The target is the S1 motif domain of polyribonucleotide nucleotidyltransferase from Koribacter versatilis.

Target sequence: GKTYLGTVTRLADFGAFVEILPGTDGLLHISEVAEHRIKDVKDELHEGDQVLVKVLAVDGNRIKLSRK

Starting antibody Fv, with heavy (HC) and light (LC) chains each numbered sequentially: VH: EVQLVQSGAEVKKPGSSVKVSCKASGGSFRYSAISWVRQAPGQGLEWMGGIITFFGTTNYAQKFQGRVTITADESTSTAYMELSSLRSEDTAVYYCARQPAKDEKQEYPSWGQGTLVTVSS VL: NFMLTQPHSVSESPGKTVTISCTRSSGSISGYFVYWYQQRPGSAPTTVIYRDTERASGVPDRFSGSIDSSSNSASLTISGLKTEDEADYYCQSYDGDKDIYVFGGGTKLTVL

Predicted starting complex, target first:
């Protein structure tokens, strides 16, 4: 449930990869990018963007993120 | 350019399982999604399921839920699809397809060459 | 889940234009990206159009994709038809909320 200021490192059609700590990436799934439905992640996010994200789940080093 | 190389053709008995591999090269395996799609003789493409490779998250078509398992091994850049309780109607060519990240040279899906699985009684 | 309906077959003469439709049964066609794949006999599919309208590398500009929200359909248009365009064509849509893919039934294009 913690909130981080992360950096968007890569985009995909299914979401964005966000570095929340040095060497630690989480997945910001496209369904979690905004309250409204998103078709193209590039309409909301770009590589290098600083985004506030909440950790939804941790499974080892696999971190699920949300901007909702 | 991303290449997907699948394991070779297999002949199986009804009731057995098959595990098909799909090795990716030339792109980022970690930041992609892999789908498995099959095609029975003379039929169309049928989506079976997929995996977001970094996260290991899978989703399966309802028709195959309970019989299909999709996994990924980041260390070898290889995805796997295992189909159990095989029947004659599972005879098909099985394809993997890779959806890359948006910042790759190729921003559209690549397809493996296909793996023929024949289930004969 | 939704379905994508394509005509079973279409045909047209060399040099002419053909349009292959792909109609979504529920939900909006424009809400998710549509992809188009070409499959020649005995071969794996290859991507011709991605993200509704973008051509894959090496695909001639006579191939185009479009979305029509009013008919809830996507279209693949091939102008200047050549005999090498004879193939099966599949549309596909992605549901990012559910991480599922849906293929259309496929269209056999014959160039006479």
């Amino acid at each position: 449930g913690k909130t981080y200021l992360g950096t968007v490192t890569r985009l995909a059609d299914f979401g964005a990869f966000v570095e929340i700590l040095p060497g630690t990436d989480g997945l910001l799934h496209i369904s979690e990018v905004a309250e409204h439905r998103i078709k193209d992640v590039k309409d909301e996010l770009h590589e290098g963007d600083q985004v506030l994200v909440k950790v939804l789940a941790v499974d080892g080093n696999r971190i699920k993120l949300s901007r909702k | 350019e991303v290449q997907l190389v699948q394991s070779g053709a297999e002949v199986k008995k009804p009731g057995s399982s098959v595990k098909v591999s799909c090795k990716a090269s030339g792109g980022s395996f970690r930041y992609s999604a892999i789908s498995w799609v099959r095609q029975a003789p003379g039929q169309g493409l049928e989506w079976m399921g997929g995996i977001i490779t970094f996260f290991g998250t899978t989703n399966y078509a309802q028709k195959f839920q309970g019989r299909v398992t999709i996994t990924a091994d980041e260390s070898t850049s290889t995805a796997y699809m295992e189909l159990s309780s095989l029947r004659s109607e599972d005879t098909a060519v099985y394809y993997c397809a890779r959806q890359p990240a948006k910042d790759e040279k190729q921003e559209y899906p690549s397809w493996g060459q296909g793996t023929l699985v024949t289930v004969s009684s | 889940n939704f379905m994508l309906t394509q005509p079973h077959s279409v045909s047209e003469s060399p040099g002419k234009t053909v349009t292959i439709s792909c109609t979504r049964s529920s939900g909006s066609i424009s809400g998710y990206f549509v992809y188009w794949y070409q499959q020649r006999p005995g071969s794996a599919p290859t991507t011709v159009i991605y993200r509704d309208t973008e051509r894959a590398s090496g695909v001639p500009d006579r191939f185009s994709g479009s979305i029509d929200s009013s008919s809830n359909s996507a279209s693949l248009t091939i102008s200047g038809l050549k005999t090498e365009d004879e193939a099966d064509y599949y549309c596909q849509s992605y549901d990012g909320d559910k991480d599922i893919y849906v293929f259309g039934g496929g269209t056999k294009l014959t160039v006479l």

All structures and binding effects described here were computed, not measured.

The first trial was HC A101Y, at a CDR-H3 alanine that grazed target R10, L11 and A12. Predicted binding stayed about the same, so the start remained the best design so far. The tyrosine rested against target R10 and A12, while HC D103 switched its salt bridge from target R10 to K42, suggesting an even trade.

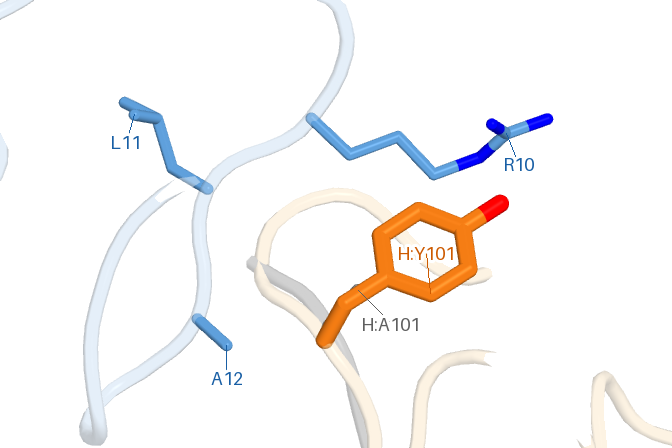
HC A101Y, with the old side chain in gray, the new one in orange and target R10, L11 and A12 in blue. Dashes in these pictures mark polar contacts in a single prediction; the text follows the consensus of the predictions, so the two can differ.

HC D103E lengthened an aspartate that formed a salt bridge with target R10 and sat near the like-charged E47. This made little difference to predicted binding and was not kept. The glutamate paired with target K42 instead, apparently exchanging one salt bridge for a comparable one.

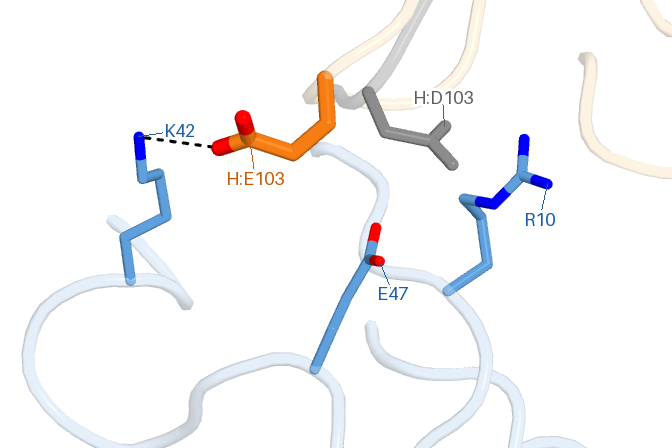
HC D103E with target R10, K42 and E47.

HC D103K reversed the charge beside target R10 and E47. Again predicted binding held steady, and the aspartate stayed. The lysine only brushed target E47, and contacts shifted around HC F54 and F55. Losing a repulsion may have offset losing the salt bridge.

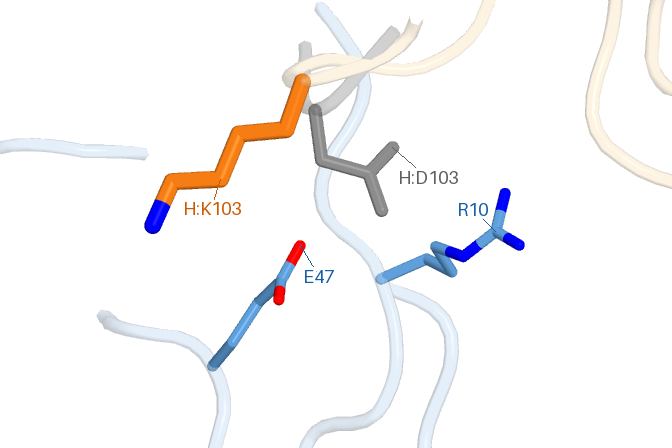
HC D103K with target R10 and E47.

In CDR-L3, LC G96N replaced a glycine that had no consistent contact with the target. Predicted binding became much stronger, making this the best design so far. The asparagine hydrogen-bonded to target R37 and the backbone of D13 and K39, and lay against I30. Elsewhere, LC Y94 met target D13, and salt bridges joined HC R30 to target D25 and LC D97 to target R37. A small amide can both donate and accept hydrogen bonds, which probably let it anchor the loop.

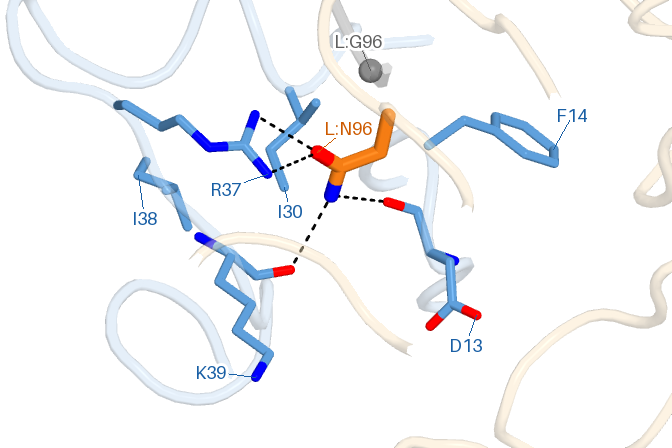
LC G96N among target D13, I30, R37 and K39.

LC N96Y put a large ring in place of that asparagine, between target D13, I30, R37 and K39. Predicted binding was much weaker, so the asparagine was retained. The tyrosine touched only target S31, and the bridge from HC R30 to target D25 disappeared. The ring was probably too bulky to sit where the amide had made its hydrogen bonds.

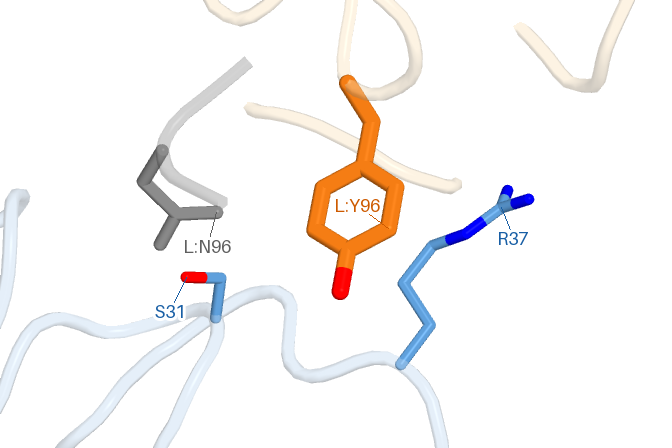
LC N96Y near target S31 and R37, with the old binder overlaid on the new pose.

HC K102L changed a CDR-H3 lysine that formed salt bridges with target D13 and D40, touched L11, A12, V41 and K42, and shared a backbone hydrogen bond with L11. The result was stronger predicted binding, and the edit joined LC G96N in the best design so far. Leucine kept the backbone bond and the contacts with target L11, A12 and K42, while LC R51 picked up target D40. The site may suit a nonpolar side chain that avoids placing positive charge against target K42.

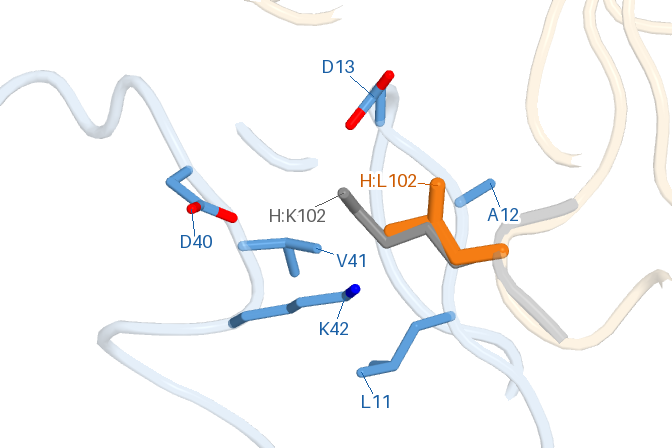
HC K102L with target L11, A12, D13, D40 and K42.

HC D103W returned to the aspartate paired with target R10. Predicted binding weakened, and the edit was dropped. Tryptophan leaned on target E47 and gave up the salt bridge. Since lysine had been tolerated without that bridge in an earlier background, bulk or hydrophobicity seems the likelier problem.

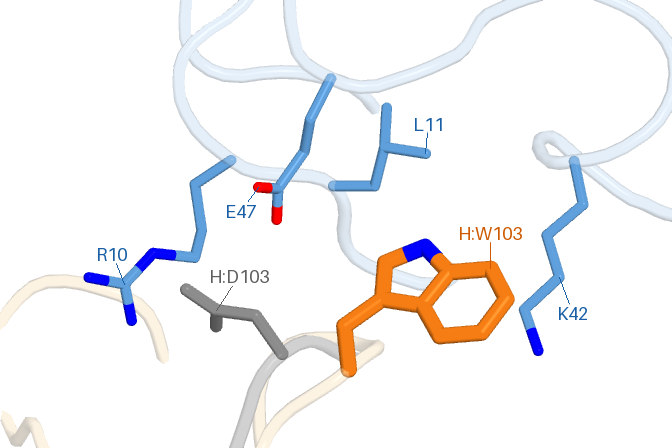
HC D103W with target R10, L11, K42 and E47.

In CDR-H2, HC F55L trimmed a phenylalanine that contacted target D59, R62, I63 and K64 and made a backbone hydrogen bond to R62. Predicted binding came out stronger, and this became the best design so far. Leucine settled against target L27, R62 and K64 without that hydrogen bond. The smaller side chain may have fitted better between target L27 and the long stems of the basic residues.

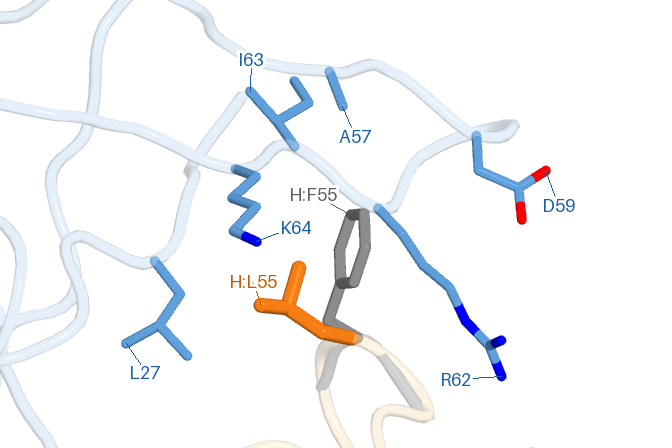
HC F55L with target L27, D59, R62, I63 and K64.

LC Y32I replaced a CDR-L1 tyrosine that lay against target R37. Much weaker predicted binding ruled the edit out. Isoleucine made a backbone hydrogen bond to target K39 but lost the R37 contact, and both LC Y94 and N96 let go of target D13. A flat ring against the arginine may have helped hold the neighboring CDR-L3 in position.

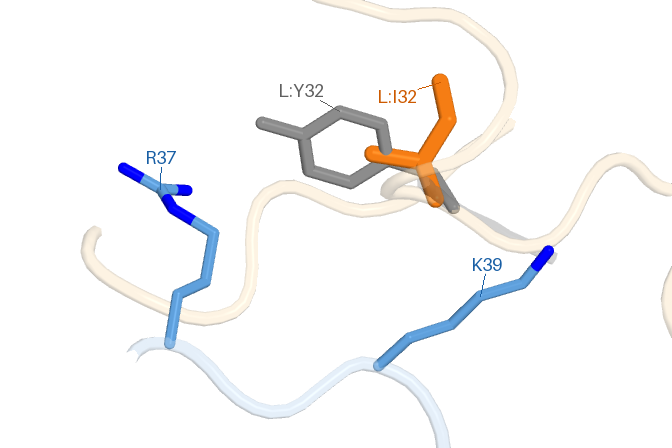
LC Y32I with target R37 and K39.

LC S30G removed the side chain of a serine whose backbone hydrogen-bonded to target K39. With predicted binding essentially unchanged, the serine stayed. Glycine made the same bond, so the side chain probably contributed little.

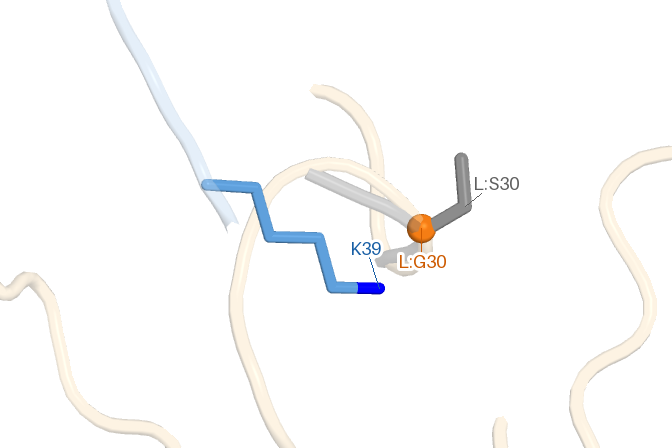
LC S30G beside target K39.

LC Y35N shortened a tyrosine that hydrogen-bonded to target D13. Predicted binding was similar, and the edit was set aside. Asparagine made no lasting target contact, and HC Q99 also lost its bond to target D13. A new salt bridge between LC D97 and target R37 may have compensated.

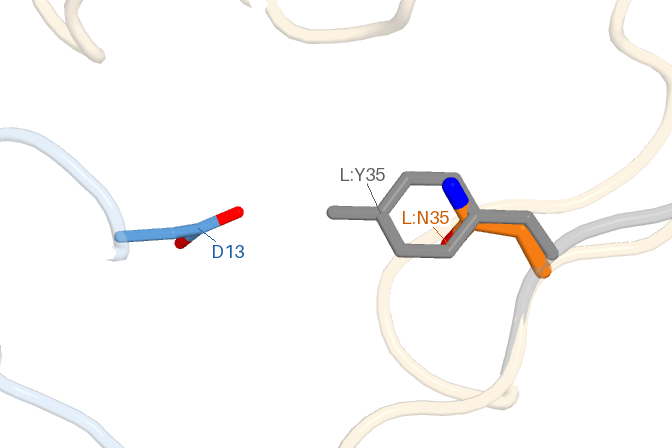
LC Y35N with target D13.

In CDR-H1, HC S32G altered a serine that only skimmed target F14. Predicted binding hardly moved, and serine was kept. Glycine's contact was just as faint, consistent with a peripheral position.

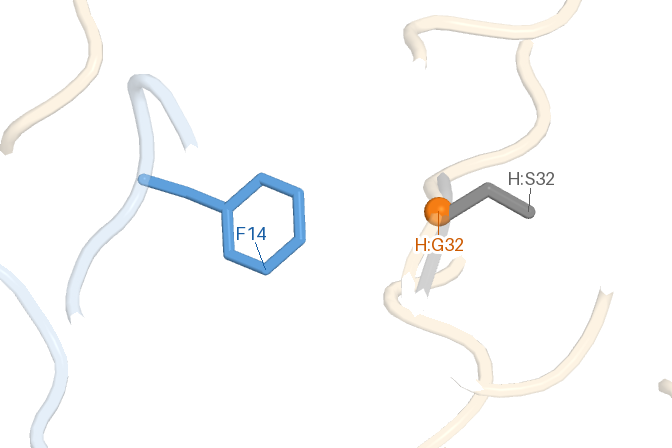
HC S32G beside target F14.

HC G56A added a methyl group to a CDR-H2 glycine in light contact with target R62. The edit left predicted binding about level and was not carried forward. Alanine sat more firmly against that arginine, and LC D97 touched target R37. These contacts do not explain the lack of a gain.

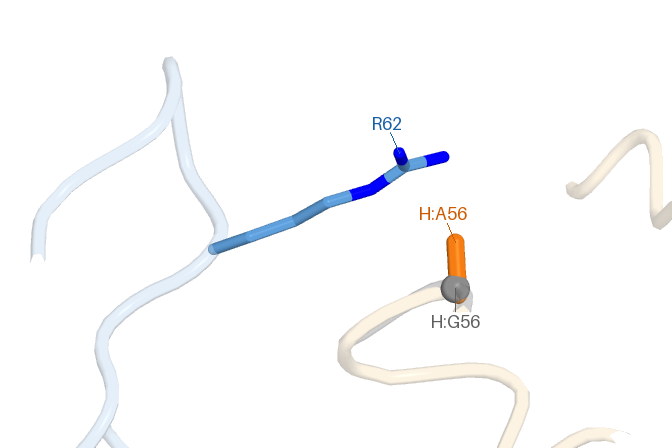
HC G56A beside target R62.

LC Y32F took the hydroxyl off the tyrosine resting on target R37. There was no appreciable change in predicted binding, and tyrosine remained. Phenylalanine preserved the contact, suggesting that the ring mattered more than its hydroxyl.

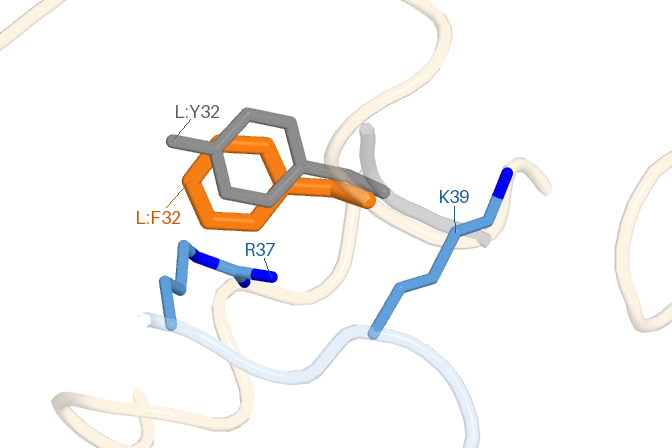
LC Y32F with target R37 and K39.

Next door, LC G31Y replaced a glycine whose backbone hydrogen-bonded to target R37. Predicted binding was comparable, so glycine stayed. The tyrosine only grazed target R37 and K39, and both the backbone bond and a salt bridge from LC D95 to target R37 vanished. Why these losses cost so little is unclear.

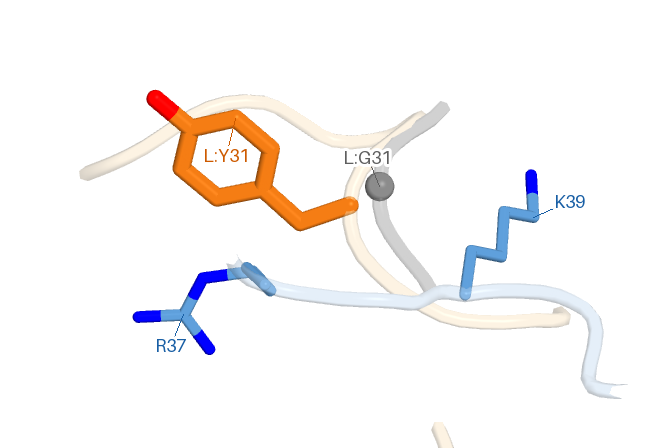
LC G31Y with target R37 and K39.

LC Y32D exchanged the ring lying on target R37 for a negative charge. Predicted binding was weaker, and the edit was discarded. The aspartate formed a salt bridge with that arginine, but LC Y94 and N96 lost their contacts with target D13, as they had with isoleucine. Charge pairing apparently could not fully replace an aromatic ring.

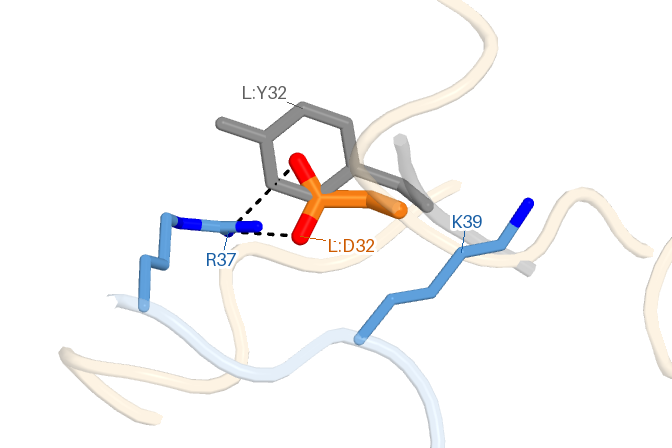
LC Y32D with target R37 and K39.

The best design overall combined HC F55L/K102L with LC G96N. Its predicted binding was much stronger than that of the start, and its interface was modelled with confidence.

Final sequence: VH: EVQLVQSGAEVKKPGSSVKVSCKASGGSFRYSAISWVRQAPGQGLEWMGGIITFLGTTNYAQKFQGRVTITADESTSTAYMELSSLRSEDTAVYYCARQPALDEKQEYPSWGQGTLVTVSS VL: NFMLTQPHSVSESPGKTVTISCTRSSGSISGYFVYWYQQRPGSAPTTVIYRDTERASGVPDRFSGSIDSSSNSASLTISGLKTEDEADYYCQSYDNDKDIYVFGGGTKLTVL

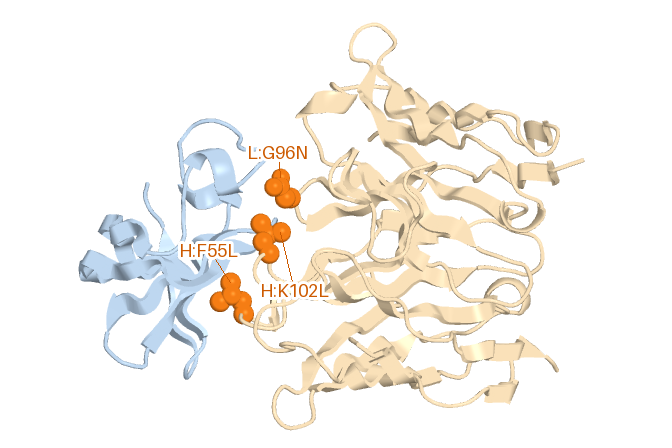
The final complex, with the target in pale blue, the binder in pale orange and the side chains that differ from the start as orange spheres.

For this target, the predictions favor a small polar side chain at LC 96, where asparagine reached target R37 and the backbone of D13 and K39. They also favor an aromatic ring at LC 32, either tyrosine or phenylalanine, against target R37. Leucine was preferred over lysine at HC 102, beside target L11, A12 and K42, and over phenylalanine at HC 55, beside target L27, R62 and K64.

Around these positions, the modelled interface had HC Y31, A33, I52 and F54 covering the target's F14 and F17 patch, and LC R51 and D52 pairing with the charges of target D13, D40 and K39, though no trial varied these binder residues.

The substitutions to avoid, by these predictions, are tyrosine or glycine at LC 96, tryptophan at HC 103, and isoleucine or aspartate at LC 32. An available salt bridge was not reason enough to choose a residue: at both HC 102 and LC 32, predicted binding was stronger with a well-fitting uncharged side chain.